The target is a DUF3558 domain-containing protein from Nocardia, and the sequence shown may be one domain of it. The binding site is a face of strands rich in hydrophobic side chains, bordered by a helix and by loops carrying both acidic and basic residues. The binder is a 117-residue nanobody.

Target sequence: MAVLGAMSLVAGCGTDSAGKATPSTSTDTSTATAALWDPCTAIPDSVLLKVGVDPATEKSGVGGIEEPGFKICSWNNDDFSIGIFSTNHSVDEFENKPDNTQLRDVSVAGRSAVEHRLASDRFDEVCGLIVPADQGAVQILLRNRSSSKNVVAPCDRVATVGSQVVPTFPE

Starting nanobody: QVQLAESGGGLVQPGGSLRLSCSASGGIQNFFYLGWYRQAPGKQRELVASIYLGFFESTNYADSVKGRFTISRDNVEKRVYLEMNNLKPEDTAVYYCNADNGYDHYWGQGTQVTVSS

Here is the predicted structure of the unmutated complex.
């Protein structure tokens, strides 16, 4: 009979419940965000170097701003930036955003993904990939720098980036 | 290169109203963050109001301006605005437009708002 392991787990739970009020919706969102796969810590520098971005340019959030339900990390070089958005929102929710256009089912590193553009992208600089994950989804958003003379179509570039970074994504 | 330009500042009596406007060369549509900051003489620059254009659009206001100031954007004119109502002398400052596309961070030159009788 393998019963001893269950008793140890039960004894550890008592400290978390003392004095705690019923969780609210905002508390649940904060806990869910904390549990998300974190691209800033999970993607190795060796992978970032393979895609040609500078690991020293790493930034958490967007402009230092965190969004509930997301863990966000970005990197860049002289030609483009990538943002990796780990989230508990579904692929369907991304597909239903009005700004996400030209949706196309693709395969990246053997995983199903959705490629998209932004309707707001006046200069054709942005392409994204949305990869389903057990927690929700992981999005790659690639933005070409307008100052770059190394012109590559953003969806071609995001496919190349995706081939290297998608294997690091959670299931 | 993106350049931000503010307009709409000026001198106004207490209780008056102003509307600040900010434009970006090339438009505002690729930014994740648009904001208004202000700096009064002898004080640190502080956030006044912001729009975060993430998965959900959200606005944020400094406590001192809630209910009096409104930030908005206009996709047709490709501008961000700060509507300032019921202005008080403590609102006197240089107001700066700020934008961030997740990669580059931009500031305007500032526009003076002066509230005095």
């Amino acid at each position: 009979m393998a019963v001893l392991g269950a008793m140890s787990l039960v004894a550890g739970c008592g400290t978390d419940s003392a004095g705690k009020a019923t969780p609210s919706t905002s508390t649940d969102t904060s806990t869910a965000t904390a549990a998300l796969w974190d691209p800033c810590t999970a993607i190795p520098d060796s992978v970032l170097l393979k895609v040609g971005v500078d690991p020293a340019t790493e930034k958490s959030g967007v402009g230092g701003i965190e969004e509930p339900g997301f863990k966000i990390c970005s990197w860049n070089n002289d030609d483009f930036s990538i943002g990796i958005f780990s989230t508990n929102h579904s692929v369907d929710e991304f597909e239903n955003k009005p700004d996400n256009t030209q949706l196309r089912d693709v395969s990246v590193a053997g995983r199903s993904a959705v490629e998209h553009r932004l309707a707001s992208d006046r200069f054709d600089e942005v392409c994204g990939l949305i990869v389903p994950a057990d927690q929700g989804a992981v999005q790659i958003l690639l933005r070409n720098r307008s100052s770059s003379k190394n012109v590559v179509a953003p969806c071609d570039r995001v496919a190349t980036v995706g081939s290297q970074v998608v294997p690091t994504f959670p299931e | 290169q993106v350049q931000l330009a503010e307009s709409g500042g000026g001198l106004v009596q207490p209780g008056g109203s102003l509307r600040l406007s900010c434009s970006a060369s090339g438009g505002i549509q690729n930014f994740f963050y648009l904001g208004w900051y202000r700096q009064a003489p002898g004080k640190q620059r502080e956030l006044v109001a912001s729009i975060y254009l993430g998965f959900f659009e959200s606005t944020n206001y400094a406590d001192s301006v809630k209910g009096r100031f409104t930030i908005s954007r206009d996709n047709v004119e490709k501008r961000v605005y700060l509507e300032m109502n019921n202005l008080k002398p403590e609102d006197t400052a240089v107001y700066y437009c700020n934008a961030d596309n997740g990669y580059d961070h931009y500031w305007g030159q500032g526009t003076q708002v002066t509230v005095s009788s």

Residues are numbered sequentially along each chain, not by an antibody scheme. All structures and binding effects described here are model predictions, not experimental findings.

At the start, the nanobody's CDR1 places Phe32 against target Val62, Phe85 and Leu141. In CDR2, Phe55 lies among target Phe70, His89, Glu93, Phe94 and Lys97, while Tyr103 of CDR3 rests on target Asn76, Ser81 and Arg145. Each round alters the working design, the best one so far.

## Round 1: Position 55

Phe55Tyr, in CDR2, is predicted to destabilize the complex severely. The original ring sits in a partly aromatic pocket, and its backbone hydrogen-bonds to target Glu67 and Lys97. The added hydroxyl may be awkward to accommodate, but the variant has no reliable pose to confirm this. Phe55 stays.

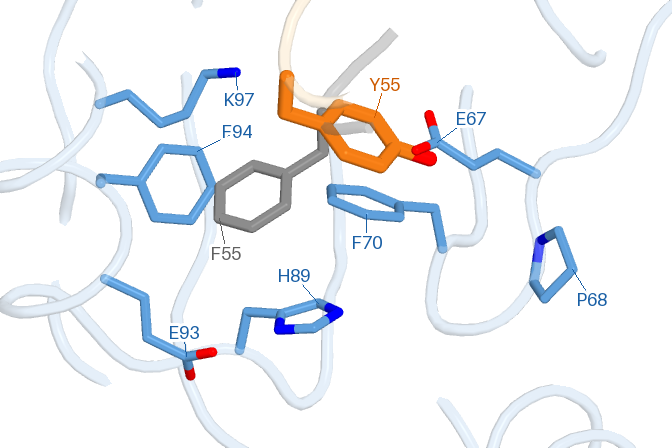
Phe55Tyr laid onto the earlier pose near target Phe70, His89, Phe94 and Lys97, with the old side chain gray, the new one orange and target residues blue. Throughout, dashed lines are the polar contacts of just the one model drawn; a bond that most other predictions lack is treated as absent in the text.

## Round 2: Position 26

Gly26Arg, in CDR1, gives a better predicted binder. Glycine only grazes target Arg122 and Phe123, whereas arginine lies against Phe123 and forms a salt bridge with target Glu125. A long, positive side chain appears to recruit partners that glycine cannot reach. Arg26 enters the working design.

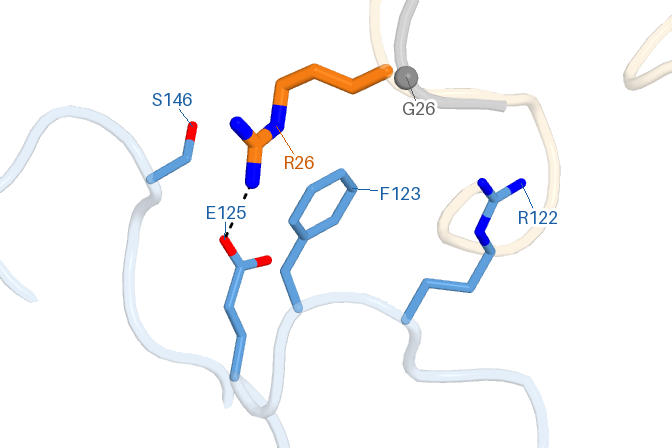
Gly26Arg with target Arg122, Phe123 and Glu125.

## Round 3: Positions 54 and 101

Gly54Asp/Asn101Ser makes a much poorer predicted binder. Beforehand, Gly54 in CDR2 brushes target Glu67 and Lys97, and Asn101 in CDR3 brushes target Arg143. Aspartate could be repelled by Glu67, but no dependable pose emerges and the two effects cannot be separated. Neither change is kept.

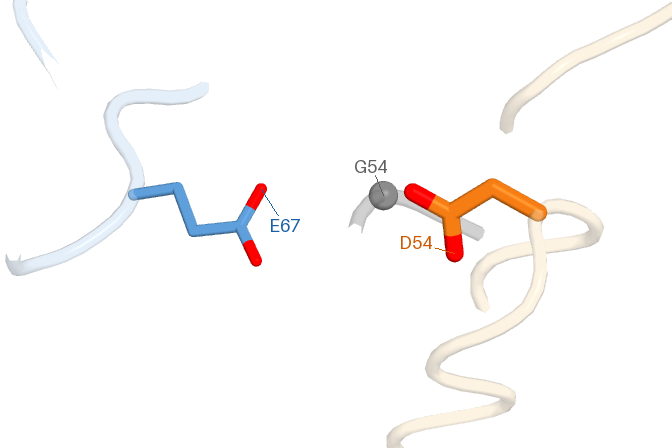
Gly54Asp laid onto the earlier pose beside target Glu67.

## Round 4: Position 103

With Tyr103Arg in CDR3, predicted stability falls sharply. The tyrosine rests against target Asn76, Ser81, Arg143 and Arg145. Replacing a ring with a positive charge beside those arginines plausibly costs packing and adds repulsion, although the variant cannot be placed with confidence. Tyr103 remains.

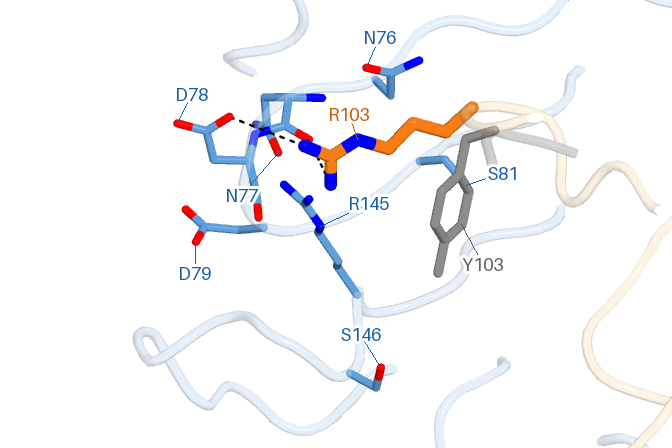
Tyr103Arg near target Asn76, Ser81 and Arg145.

## Round 5: Position 54

Gly54His is predicted to stabilize the complex. Where glycine makes only glancing contact, histidine hydrogen-bonds to target Glu67 and Gln139 and packs against Glu67, Phe70 and Phe85. Its polar ring seems suited to this mixed surface, and it avoids the negative charge tried in round 3. Binder Arg26 also gains contact with target Ser146. His54 is carried forward.

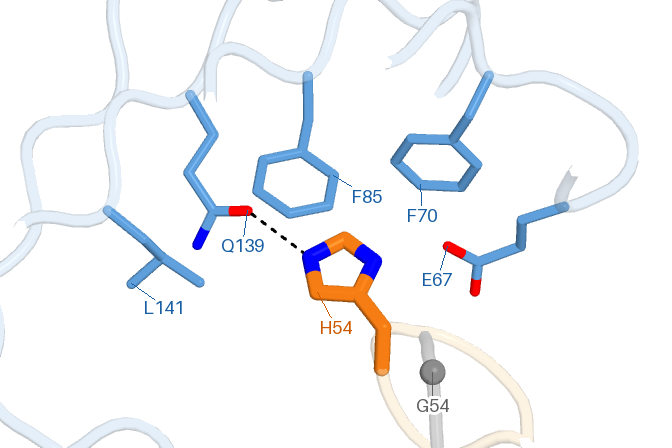
Gly54His among target Glu67, Phe70, Phe85 and Gln139.

## Round 6: Positions 30, 33, 55 and 102

Asn30Met/Tyr33Glu/Phe55Tyr/Gly102Asp yields a poorer predicted binder. In CDR1, Met30 preserves a backbone hydrogen bond to target Arg143, but Glu33 loses the tyrosine's packing on target Ile65. In CDR3, Asp102 exchanges a hydrogen bond to target Ser74 for bonds to Lys59 and Gly63.

Tyr55 this time occupies the pocket and hydrogen-bonds to target His89, so its hydroxyl is not simply excluded. Putting a charge beside hydrophobic Ile65 may be costly, but no single change can be blamed. All four are discarded.

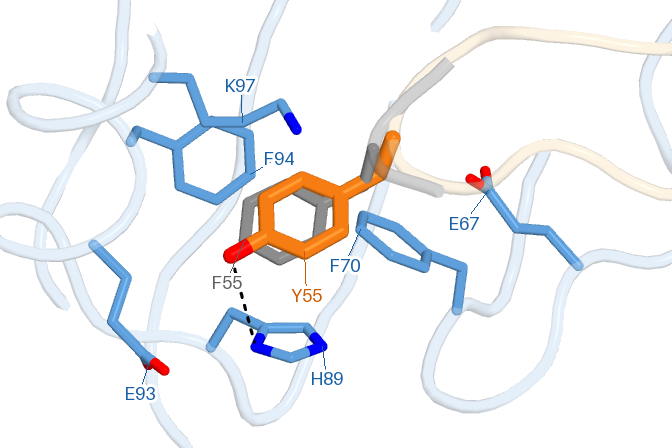
Phe55Tyr with target Phe70, His89, Phe94 and Lys97.

## Round 7: Position 103

Tyr103Phe leaves predicted stability essentially unchanged. Phenylalanine retains the contacts with target Asn76, Ser81, Arg143 and Arg145 and adds Phe80, while the backbone of binder Asn101 gains a hydrogen bond to Arg143. The hydroxyl appears dispensable in this pose. The working design keeps Tyr103.

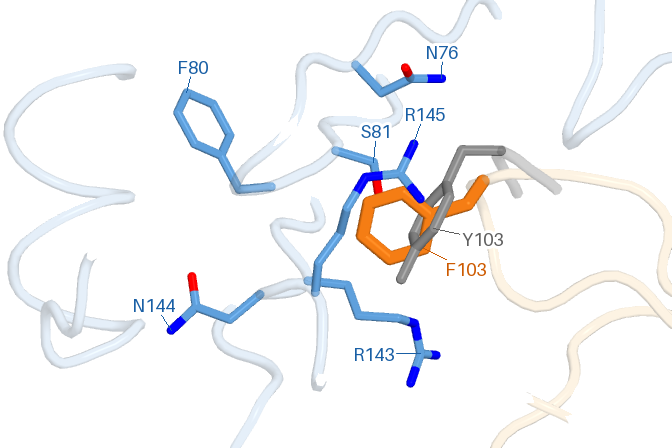
Tyr103Phe against target Asn76, Phe80, Ser81, Arg143 and Arg145.

## Round 8: Position 53

Leu53Asp, in CDR2, is predicted to destabilize the complex greatly. Leucine has no persistent contact with the target and the variant has no reliable pose, so contacts do not explain the loss. An effect on the shape of the loop is possible. Leu53 is retained.

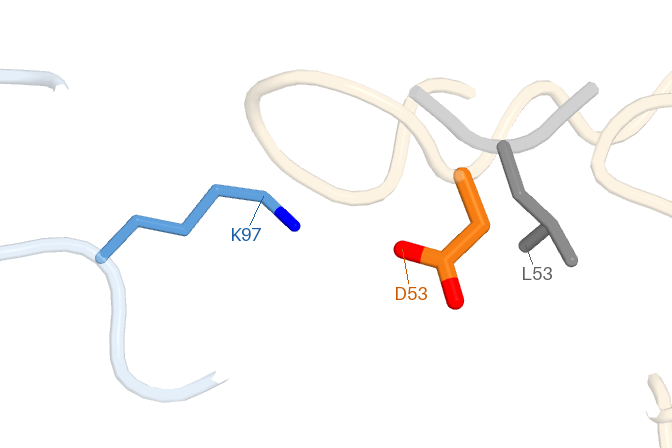
Leu53Asp near target Lys97.

## Round 9: Positions 52 and 55

A better predicted binder results from Tyr52Phe/Phe55Val, both in CDR2. The pose shifts. Phe52 gives up the tyrosine's hydrogen bond to target Glu67 and its contact with Ile65, but reaches Phe70, Ile72 and Phe85. The smaller Val55 packs only on target Lys97.

Neighbors move toward the vacated pocket: binder His54 meets target Phe94 while releasing Glu67, and binder Phe56 meets target Phe70. The gain may reflect this redistribution of hydrophobic packing, though neither change is isolated. Both join the working design.

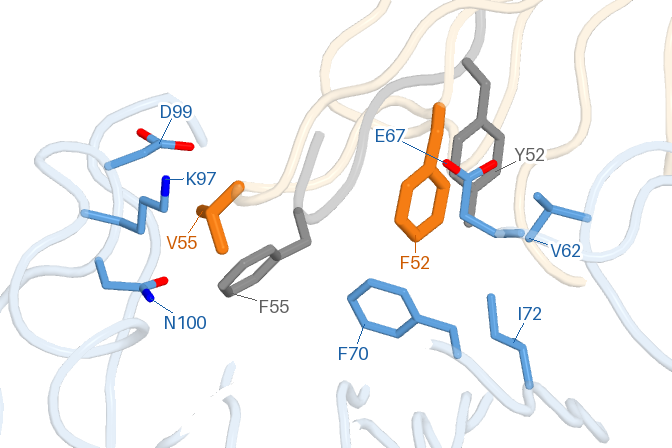
Tyr52Phe/Phe55Val with target Val62, Glu67, Phe70, Ile72 and Lys97.

## Round 10: Positions 59 and 102

Thr59Ile/Gly102Arg produces a far poorer predicted binder. Binder Thr59, in CDR2, has no lasting target contact, while the Gly102 backbone hydrogen-bonds to target Asn76. Arginine might crowd a spot that suits glycine, but without a trustworthy pose either change could be responsible. Both are dropped.

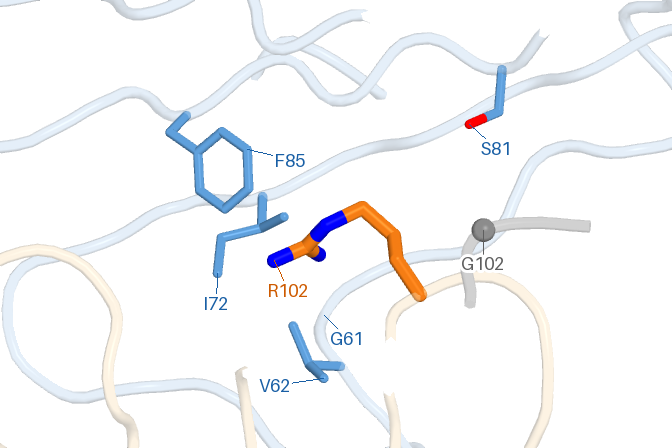
Gly102Arg near target Val62, Ile72, Ser81 and Phe85.

## Round 11: Position 103

Tyr103Phe, applied to the current working design, is predicted to destabilize the complex strongly. The ring keeps target Ser81 and Arg145 but leaves Asn76, and the pose shifts. Binder Phe52 loses target Phe70 and Phe85, and binder His54 loses target Phe94.

The change that is neutral in round 7 thus disturbs distant packing here, suggesting that its effect depends on how CDR2 is seated. Tyr103 stays.

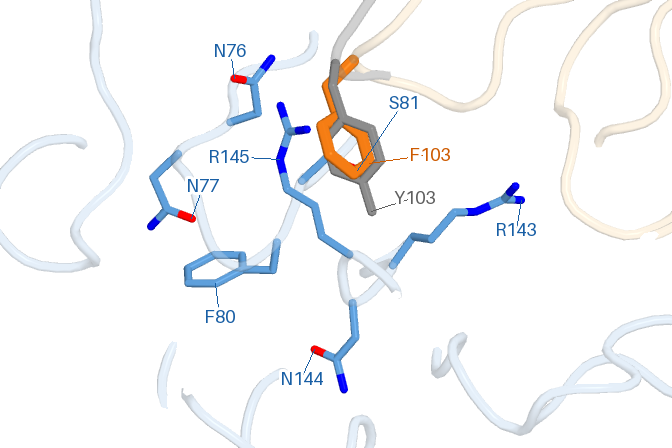
Tyr103Phe near target Asn76, Ser81 and Arg145.

## Round 12: Positions 59, 100, 103 and 104

Predicted stability drops steeply with Thr59Asn/Asp100Ser/Tyr103Gln/Asp104Ser. Binder position 59 remains away from the target. In CDR3, Ser100 loses the aspartate's salt bridge to target Lys59, and Ser104 loses light contacts with target Lys59 and Arg145. Gln103 hydrogen-bonds to target Ser74 and Asn76, but the pose shifts and binder Phe52 leaves target Phe70 and Ile72.

The new hydrogen bonds apparently cannot repay the lost charge pairing and packing. None of the changes is kept.

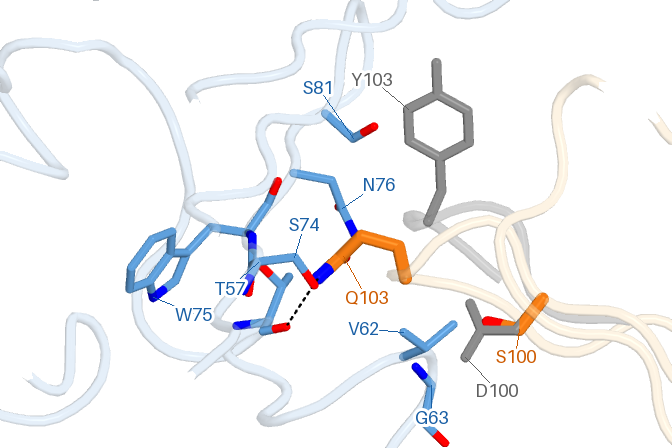
Tyr103Gln and Asp100Ser near target Val62, Gly63, Ser74 and Asn76, with the old binder laid onto the new pose.

## Round 13: Positions 56 and 100

Phe56Leu/Asp100Thr is a much poorer predicted binder. In CDR2, Leu56 keeps the ring's contacts with target Phe70, His89, Glu93 and Phe94 but loses Lys97. Thr100 packs on target Val62 instead of pairing with Lys59. As the pose shifts, binder Tyr33 and Phe52 also lose packing.

This round and the previous one both remove the Asp100 salt bridge, which suggests that it matters, although neither tests it alone. The working design is unchanged.

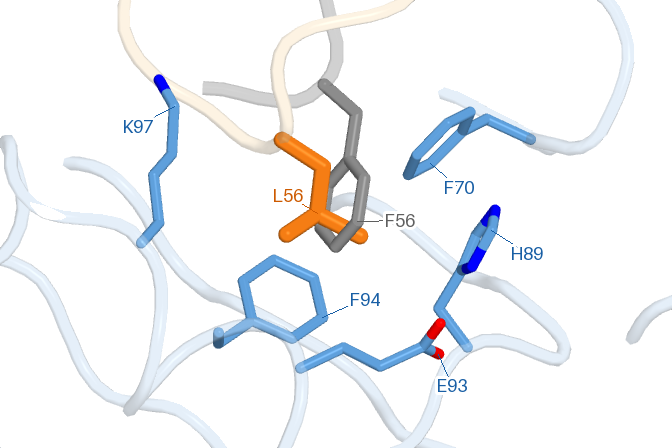
Phe56Leu with target Phe70, His89, Glu93, Phe94 and Lys97.

## Round 14: Position 33

Tyr33Phe makes no appreciable difference to predicted stability. Either ring lies against target Val62, Gly63 and Ile65. This nonpolar stretch of loop seems to use the ring rather than the hydroxyl, consistent with the packing that glutamate loses in round 6. Tyr33 remains.

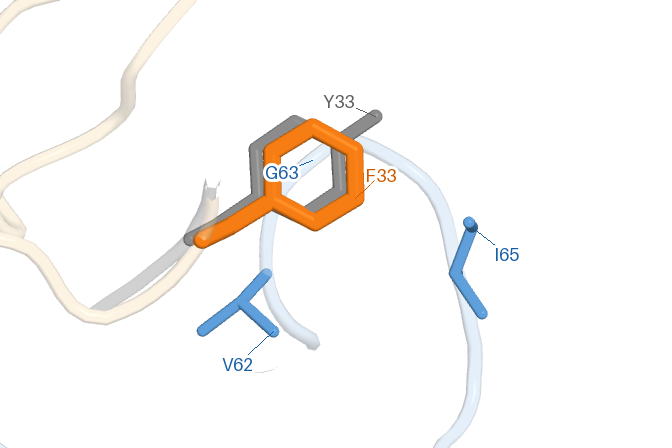
Tyr33Phe against target Val62, Gly63 and Ile65.

## Round 15: Positions 30, 33, 53 and 103

Asn30Gly/Tyr33Phe/Leu53Asp/Tyr103Phe is predicted to stabilize the complex. The pose shifts, and Phe103 leaves target Asn76 and Arg145 for Ile82, Leu141, Leu142 and Arg143 while keeping Ser81. Asp53 makes a backbone hydrogen bond to target Lys97, which leucine did not. Phe33 preserves the tyrosine's contacts, and Gly30 trades faint contacts with target Glu125 and Arg143 for equally faint ones with Asp99 and Ser120.

Elsewhere, framework Tyr37 gains a hydrogen bond to the backbone of target Gly63, while binder Arg26 loses its salt bridge. Three of these changes are neutral or harmful when tried singly, so the benefit probably comes from the combination and its new pose, with a more hydrophobic seat for position 103. All four are carried forward.

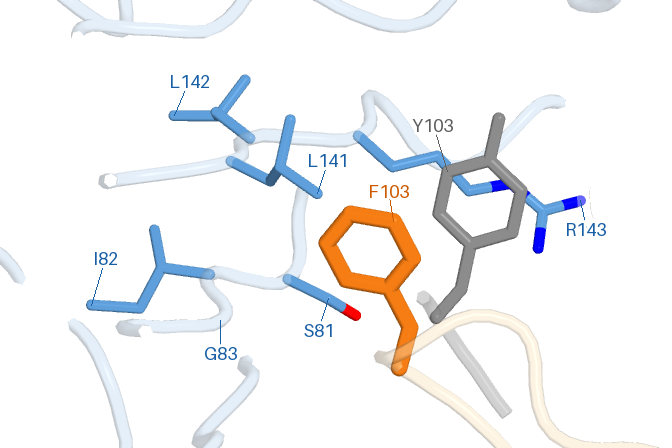
Tyr103Phe with target Ser81, Ile82, Leu141, Leu142 and Arg143, the old binder laid onto the new pose.

## Round 16: Position 105

After His105Asn in CDR3, predicted stability is about the same. Histidine packs on target Gly63, whereas asparagine only skims Lys59, Gly63 and Gly64. This peripheral contact appears to contribute little, and His105 is kept.

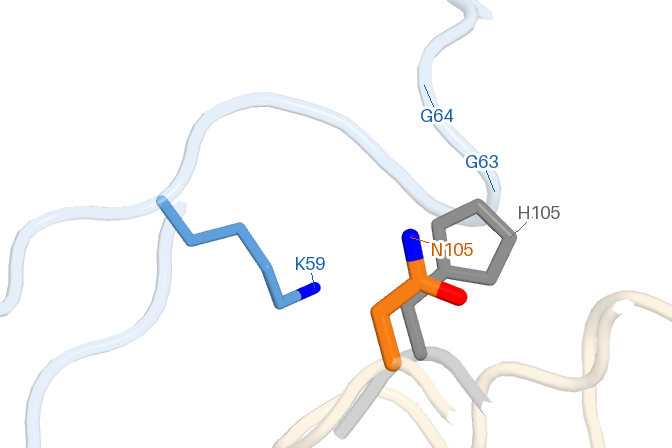
His105Asn near target Lys59, Gly63 and Gly64.

## The resulting design

The best design is that of round 15, carrying Gly26Arg/Asn30Gly/Tyr33Phe/Tyr52Phe/Leu53Asp/Gly54His/Phe55Val/Tyr103Phe. It is a far better predicted binder than the starting nanobody, and its interface is modelled with confidence.

Final nanobody: QVQLAESGGGLVQPGGSLRLSCSASRGIQGFFFLGWYRQAPGKQRELVASIFDHVFESTNYADSVKGRFTISRDNVEKRVYLEMNNLKPEDTAVYYCNADNGFDHYWGQGTQVTVSS

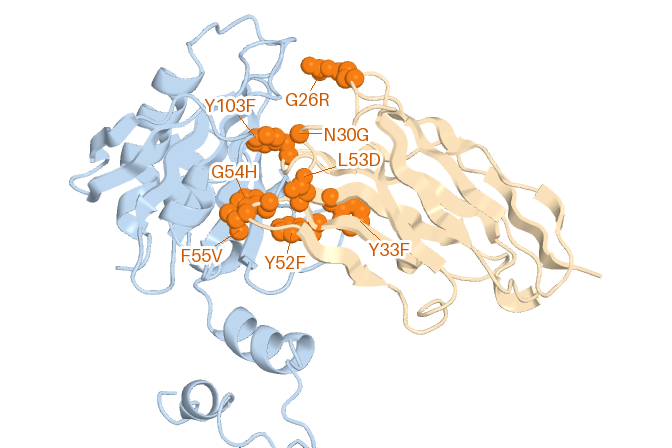
The whole final complex, with the target pale blue, the binder pale orange and side chains that differ from the start shown as orange spheres.

## What the target favors

The predictions favor rings spread across the target's hydrophobic face. Binder Phe32 covers target Phe85 and Leu141, an aromatic residue at binder position 33 covers target Val62 and Ile65, and binder Phe52 and Phe56 meet target Phe70. Binder His54 adds a polar ring that packs on target phenylalanines while hydrogen-bonding to Gln139. Alongside Phe52, a small hydrophobic residue suits position 55. Position 103 favors an aromatic ring, with the choice of tyrosine or phenylalanine depending on the pose.

Around this core, the predictions favor acidic residues in CDR3: binder Asp100 pairs with target Lys59, and binder Asp104 with target Arg143. Binder Arg26 continues to pack on target Phe123 even without its salt bridge.

They disfavor arginine at binder position 103. More tentatively, since these changes come only in groups, they disfavor acids at 33 and 54, large or charged replacements for Gly102, and removal of Asp100. Asp53 and Phe103 are favored only as part of their combination, so neither should be assumed to help in another design.